# Reshaping a nanobody against a sigma-70 region 2 domain

The starting design is a nanobody of 121 residues, modelled against a bacterial protein that contains an RNA polymerase sigma-70 region 2 domain.

Target sequence: MAGHTDKEEKEFVQLLVTHQSVIRAYVISLLPGLAEAEDVIQNTNEVLWTKRESFELGTNFKAWALTTARFQVMALQQTLKKENRAPLDEDVFNLIAE

Starting nanobody: QVQLQESGGGLVQPGGSLRLSCAASGRISSNYVSSWFRQAPGKEREFVAVAQLALGLTFYADSVQGRFTVSRDDAKNTVYLQMNSLKPEDTAVYYCAIENFASRDSSQVYWGQGTQVTVSA

Computed backbone of the complex, before any changes:
Amino acid sequence: MAGHTDKEEKEFVQLLVTHQSVIRAYVISLLPGLAEAEDVIQNTNEVLWTKRESFELGTNFKAWALTTARFQVMALQQTLKKENRAPLDEDVFNLIAE
Amino acid sequence: QVQLQESGGGLVQPGGSLRLSCAASGRISSNYVSSWFRQAPGKEREFVAVAQLALGLTFYADSVQGRFTVSRDDAKNTVYLQMNSLKPEDTAVYYCAIENFASRDSSQVYWGQGTQVTVSA
């Protein structure tokens, strides 16, 4: 919160809102058929909001948001691997934000 | 244009430590993502670590978890891989990669040339 003006806060909120569908689609593509995908989407949005001052306005929001989602997916996959429910897919670590 | 140069590799005994550096030239955003990969002779390149340190997010391959640590010095545009408790299986060429988000409409991924790490008695 600290460090953003009201105008910057509005700009960030607009970016977050307009990228919701791409964030959701990305998470579902990595976690097909898993109910936990909804939790990952929620956790991703929480991180994006809590850490919004670390996002440099004027840079690539889509890449930043999808990278954040990718880390949340990796955390879930690691939990599922420990519970013997799904293998860790290292392709999730790829740097391409699509 | 960003260029990456790895350094800090070398020959080390099992159980030893090395710190690899990945120095970037050019403009990078503060919220970049850094990764380390390695490739041993006759093997496919494998993931080692990925970090978005501005968000406090890191992830390590199981084979290095607890032994390797990623960090950065943004004043020097440099990412580090601290490698402890090294094993012969860690012998490989290590590559850094940076995904830079400096442009509003695109991101670009840059790769270093690699630095050799050899763990041998």

Residues are numbered sequentially along each chain, without an antibody scheme. All structures and binding effects here are computed rather than measured.

The nanobody's CDR2 lies across a helical face of the target, with V50, Q52, L57 and F59 gathered around target F71. Binder N31, L55 and F101 rest against target W64. Along a neighbouring target loop, binder R27 and S30 engage E56, while CDR3 hydrogen-bonds to N60. Each trial makes replacements in the nanobody and is compared with the baseline, the best design so far.

## Trial 1

Is predicted binding gained or reduced with S35→F/A51→L? Reduced, by a large margin.

Binder S35 in CDR1 has no lasting target contact, and A51 in CDR2 only grazes target F71. The variant cannot be placed with confidence. Two much larger side chains may crowd the nanobody's own structure, but that is conjecture. The starting design remains the baseline.

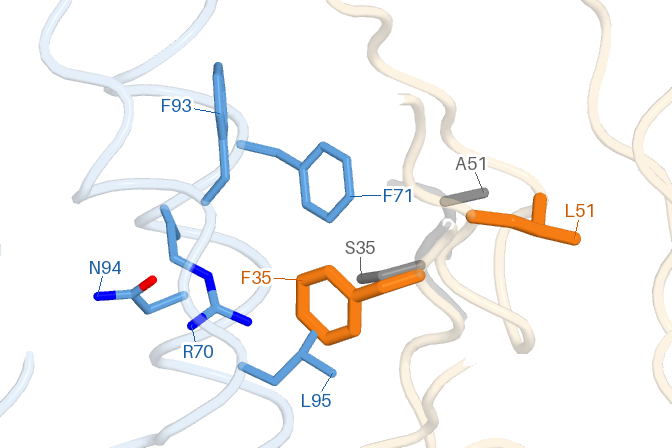
S35→F/A51→L laid onto the earlier pose near target R70, F71 and F93, with old side chains gray, new ones orange and target residues blue. In every panel, a dashed line is a polar contact in that particular model; the description keeps to bonds found in a majority of the models.

## Trial 2

Would S35→M/A54→T/L57→M/E99→T be expected to bind better or worse than the baseline? Neither; about the same.

In CDR2, M57 keeps leucine's hydrophobic contact with target F71 and adds T68. Binder T54 and T99 lose their predecessors' faint contacts, and position 35 still makes none consistently. Small gains and losses may cancel, and the baseline stands.

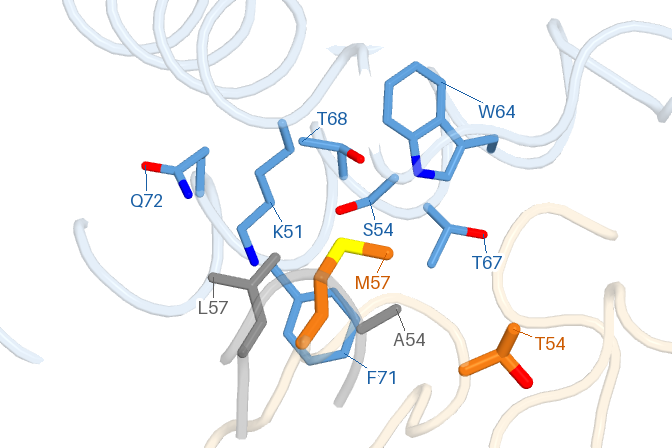
L57→M and A54→T beside target S54, T68 and F71.

## Trial 3

True or false: A102→S/R104→L would raise the predicted affinity. False; it falls.

In CDR3, A102 brushes target G58 and T59, and R104 leans on G58. The variant has no reliable pose, so there are no new contacts to explain the loss or single out either replacement. Neither is kept.

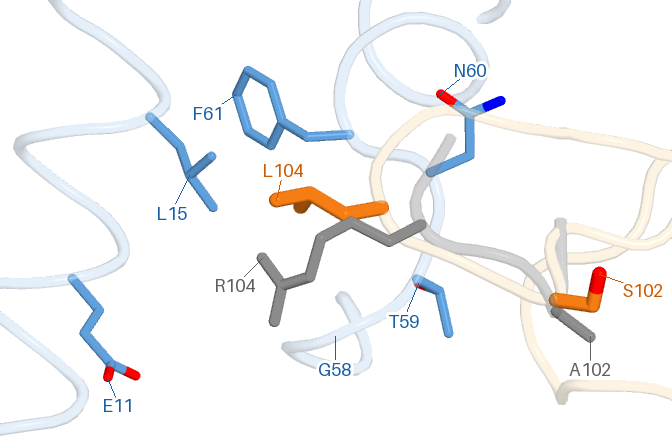
R104→L and A102→S near target G58, T59 and N60.

## Trial 4

Does R104→H alone make the nanobody stick better? No, modelled binding gets worse.

Where arginine rests on target G58, the shorter histidine only skims G58 through F61. Binder F101 also loses its backbone hydrogen bond to target N60 and its contact with W64. Binder E99 gains hydrogen bonds to the backbone of target I96 and A97, apparently too little compensation. Arginine stays, and may help seat CDR3.

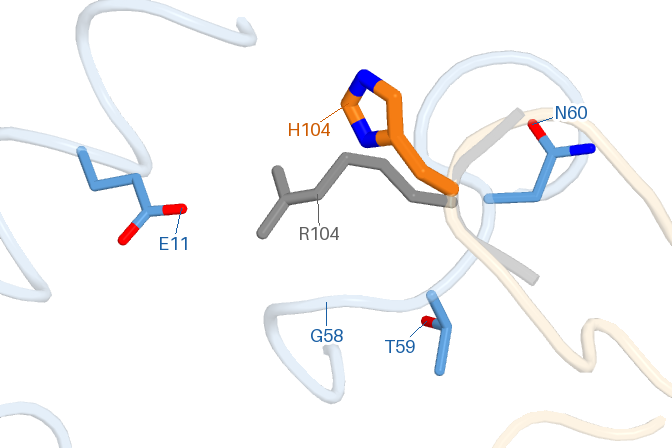
R104→H beside target G58, T59 and N60.

## Trial 5

With T58→N/F101→I, is computed binding gained or reduced? Reduced.

Binder position 58 in CDR2 hardly reaches target F71 either way. The visible change is in CDR3: I101 keeps target W64 but loses phenylalanine's contact with A63 and its backbone bond to N60. Binder S30 and R104 each lose a contact too. A broad ring probably suits this surface better than a branched chain, though the replacements are not separated. Both are dropped.

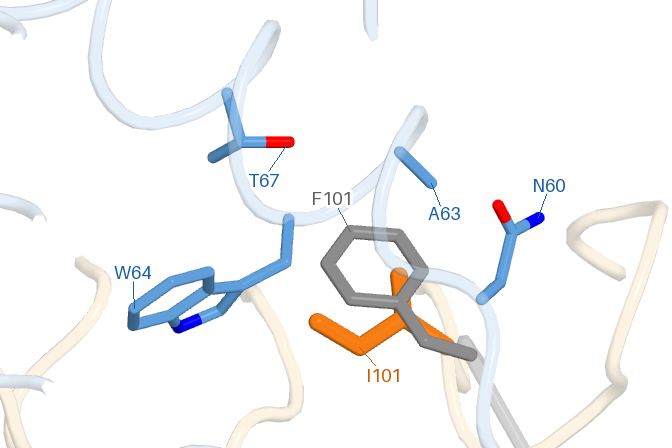
F101→I among target N60, A63, W64 and T67.

## Trial 6

Should we expect S29→H/A97→W/S103→R/S107→G to bind better or worse than the baseline? Far worse.

Of these binder residues, only S103 in CDR3 has a firm contact, a backbone hydrogen bond with target N60. Three small side chains become bulky and glycine adds flexibility, any of which could disturb the loops. With no trustworthy pose, the cause stays open and the baseline holds.

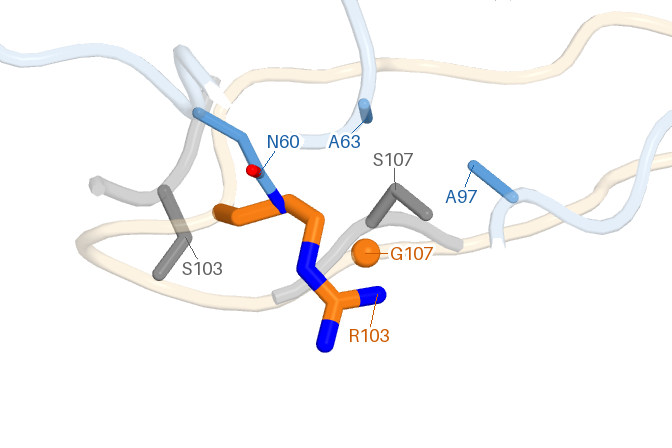
S103→R and S107→G laid onto the earlier pose near target N60, A63 and A97.

## Trial 7

True or false: S107→T/V109→S would boost the modelled affinity. True, it goes up.

In CDR3, T107 retains serine's light touch on target N60 and A63 and extends it to I96 and E98. Position 109 has no persistent contact before or after, and binder S30 actually loses its hydrogen bonds to target E56. These contacts do little to explain the gain. The pair enters the baseline.

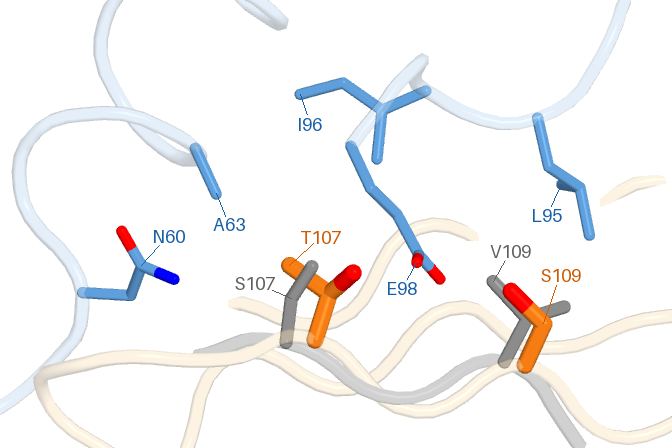
S107→T/V109→S near target N60, A63, I96 and E98.

## Trial 8

Does L57→E/A102→V help the nanobody hold the target? No, predicted binding weakens.

Binder E57 still lies against target F71 and adds a hydrogen bond to Q72, while V102, like alanine, just brushes target G58 and T59. Holding a charge against an aromatic ring may cost more in lost hydration than the new bond repays, although valine could also contribute. The pair is discarded.

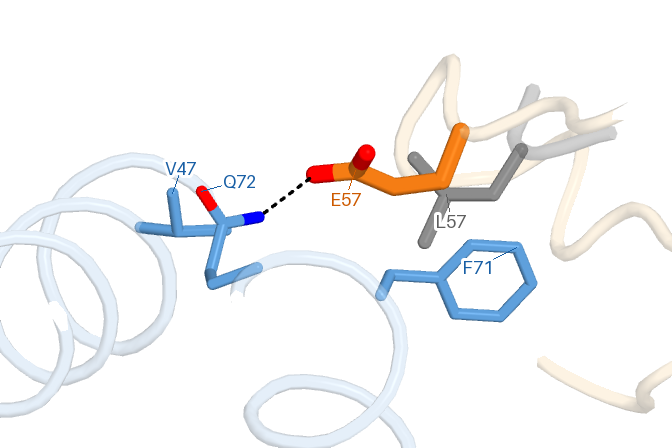
L57→E beside target V47, F71 and Q72.

## Trial 9

Is binding predicted to be gained or reduced with V50→N/L55→W? Reduced.

In CDR2, N50 keeps valine's neighbours, target F71 and M74, but brings a polar amide into that greasy patch. W55 stays on target W64 and trades K51 for T67. Binder N31 and F101 both lose W64, and F101 loses its bond to target N60, suggesting that the bulky tryptophan crowds them. The baseline is unchanged.

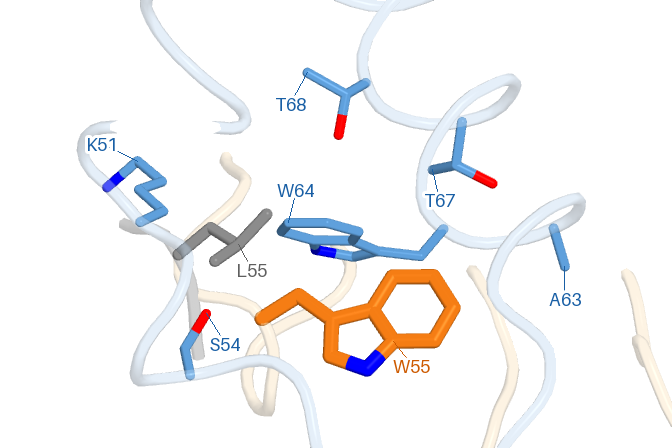
L55→W among target K51, W64, T67 and T68.

## Trial 10

Would Q52→M bind better or worse than the baseline in the prediction? Better.

Glutamine at this CDR2 position contacts target F71; methionine reaches both F71 and T67. Similar in length but nonpolar, it plausibly fits the aromatic surface without burying an amide. The gain comes even though binder V33 leaves target T67 and binder E99 loses a salt bridge with target R70. This replacement stands alone, so it earns the credit and is carried forward.

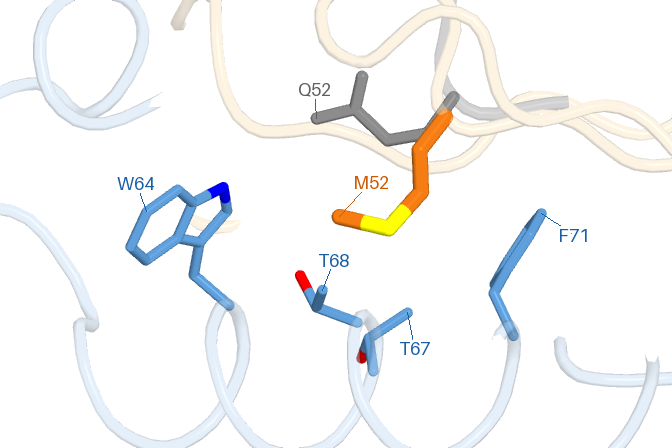
Q52→M against target W64, T67, T68 and F71.

## Trial 11

True or false: S30→N/Q108→Y would increase the computed affinity. False; it stays about level.

In CDR1, S30 by now hydrogen-bonds to the backbone of target S54, whereas N30 merely grazes S54 and E56. Position 108 in CDR3 has no regular contact as either residue. Losing that bond appears to matter little, and neither replacement is adopted here.

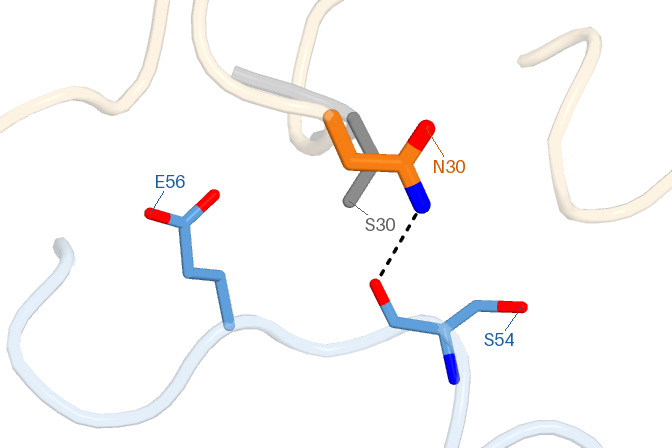
S30→N beside target S54 and E56.

## Trial 12

Does S30→N/F59→I make the nanobody stick better? Yes, predicted binding improves.

This time N30 keeps the bond to target S54, rests against E56 and bonds to it through the backbone. In CDR2, I59 preserves hydrophobic contact with target F71, M74, A75 and F93 but gives up Q78, which now bonds to the backbone of binder Y60. Binder E46 comes near like-charged target E90, a possible cost.

Since S30→N brings no gain in trial 11, isoleucine or the combination may be responsible. Both join the baseline.

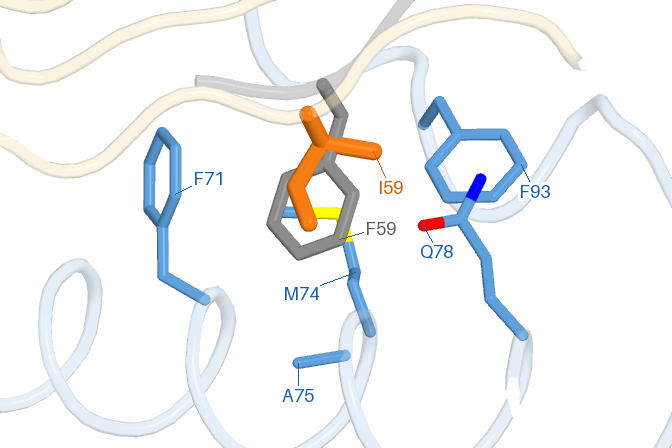
F59→I among target F71, M74, A75, Q78 and F93.

## Trial 13

Is modelled binding gained or reduced with N30→S/S109→V, which restores two original residues? Reduced.

Binder S30 only grazes target S54, forfeiting asparagine's hydrogen bonds and its contact with E56. V109 settles more closely against target I96 than serine does, while binder L55 loses target T68. The weaker hold on the target loop is a plausible cause, though not isolated. N30 and S109 stay.

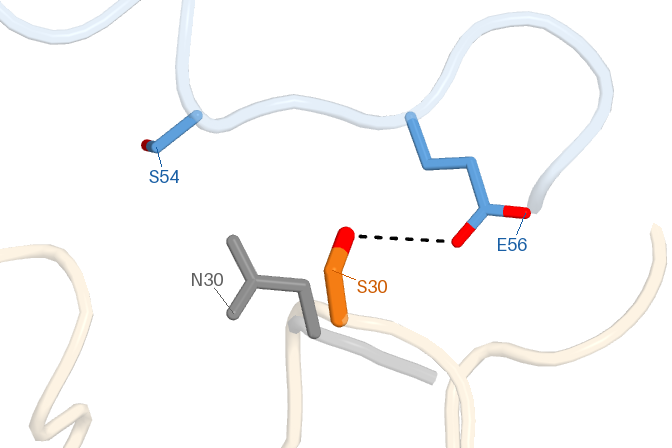
N30→S beside target S54 and E56.

## Trial 14

Would A102→Q/R104→L be predicted to bind better or worse than the baseline? Much worse.

Binder L104 lies on target G58 and T59 and makes a backbone hydrogen bond to N60, seemingly more than arginine offers. Q102 only skims target T59, and binder N30 loses its bond to target S54. The contacts do not account for so large a drop, but every variant lacking R104 has fared worse. Both replacements are set aside.

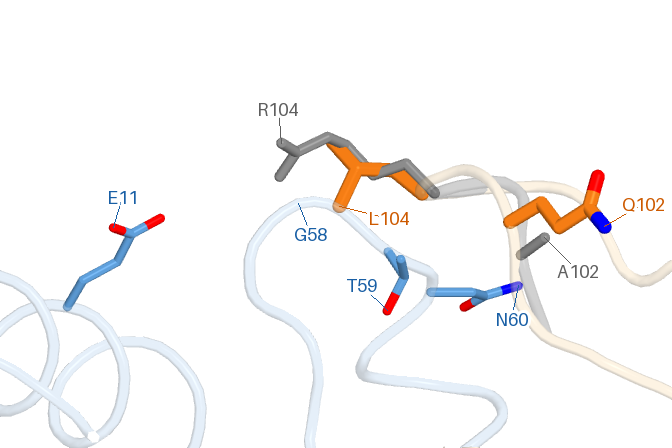
R104→L and A102→Q near target G58, T59 and N60.

## Trial 15

True or false: A54→H/L55→E/E99→R/Q108→Y would lift the predicted affinity. True, it rises.

In CDR2, E55 keeps target K51 and W64, exchanges T68 for V47 and hydrogen-bonds to W64; the nearby lysine may help accommodate its charge. In CDR3, E99 rests on target I96, whereas R99 adds E98 and bonds to the backbone of L95 and E98. A positive side chain should suit this acidic end of the target.

Binder H54 makes only glancing contacts, and Y108 no steady ones. Elsewhere, binder N31 switches its hydrogen bond from target W64 to T59. No single replacement can claim the gain, and all four enter the baseline.

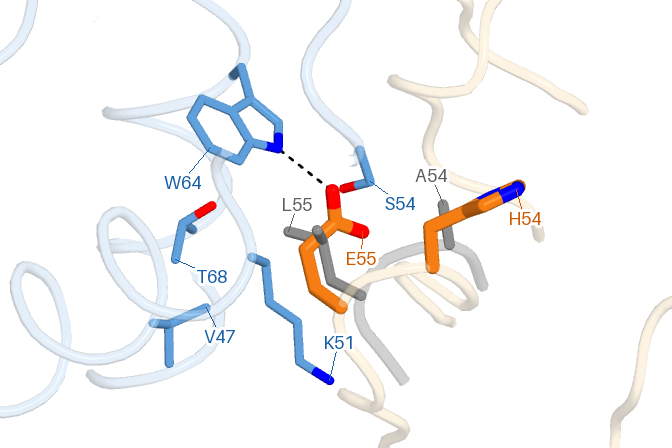
L55→E and A54→H near target V47, K51, S54 and W64.

## Trial 16

Does N30→D/R99→G tighten the nanobody's grip? No, computed binding becomes far worse.

Binder D30 loses asparagine's contacts with target S54 and E56, perhaps repelled by the glutamate. G99 has no side chain to reach target L95, I96 or E98. The pose shifts: binder V33 and S35 leave target I96, F37 leaves target V92, and F101 picks up target R70 and M74. Two anchors seem to go at once, and the variant is rejected.

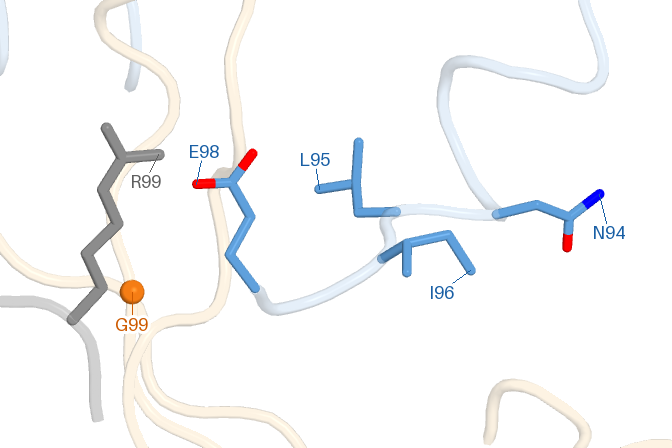
R99→G near target L95, I96 and E98.

## What the target asks of a binder

The best design is that of trial 15, with a confidently modelled interface and predicted binding far better than at the start. It carries S30→N/Q52→M/A54→H/L55→E/F59→I/E99→R/S107→T/Q108→Y/V109→S.

Final nanobody: QVQLQESGGGLVQPGGSLRLSCAASGRISNNYVSSWFRQAPGKEREFVAVAMLHEGLTIYADSVQGRFTVSRDDAKNTVYLQMNSLKPEDTAVYYCAIRNFASRDSTYSYWGQGTQVTVSA

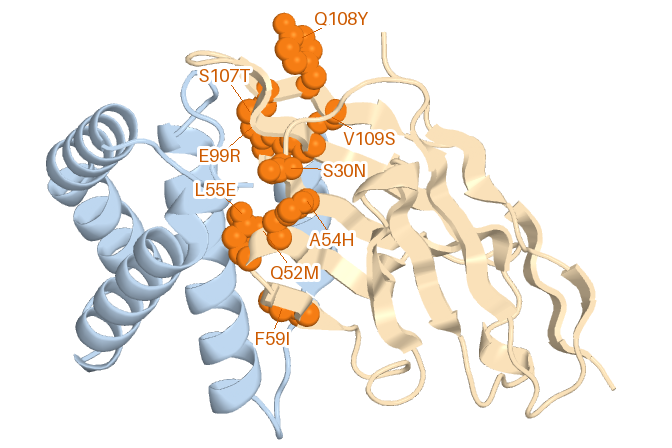
The whole final complex, target pale blue and binder pale orange, with side chains that differ from the start as orange spheres.

The predictions favor nonpolar side chains around target F71, supplied by binder V50, M52, L57 and I59, with methionine at 52 the only gain traced to a single replacement. Beside target W64, they favor an aromatic F101 and accommodate a hydrogen-bonding E55.

The target loop from E56 to N60 suits polar partners: binder R27 for a salt bridge, N30 and N31 for hydrogen bonds, and the CDR3 backbone, with arginine retained at 104. At the target's C-terminal end, binder F37, F47 and W111 cover the hydrophobic stretch from L88 to I96, while the long, positive R99 bonds to the backbone.

The predictions argue against replacing R104 and, less certainly because the changes come in groups, against polar residues at binder 50 and 57, tryptophan at 55, aspartate at 30, glycine at 99, and added bulk at both 35 and 51. An extra hydrogen bond or contact does not by itself bring a predicted gain.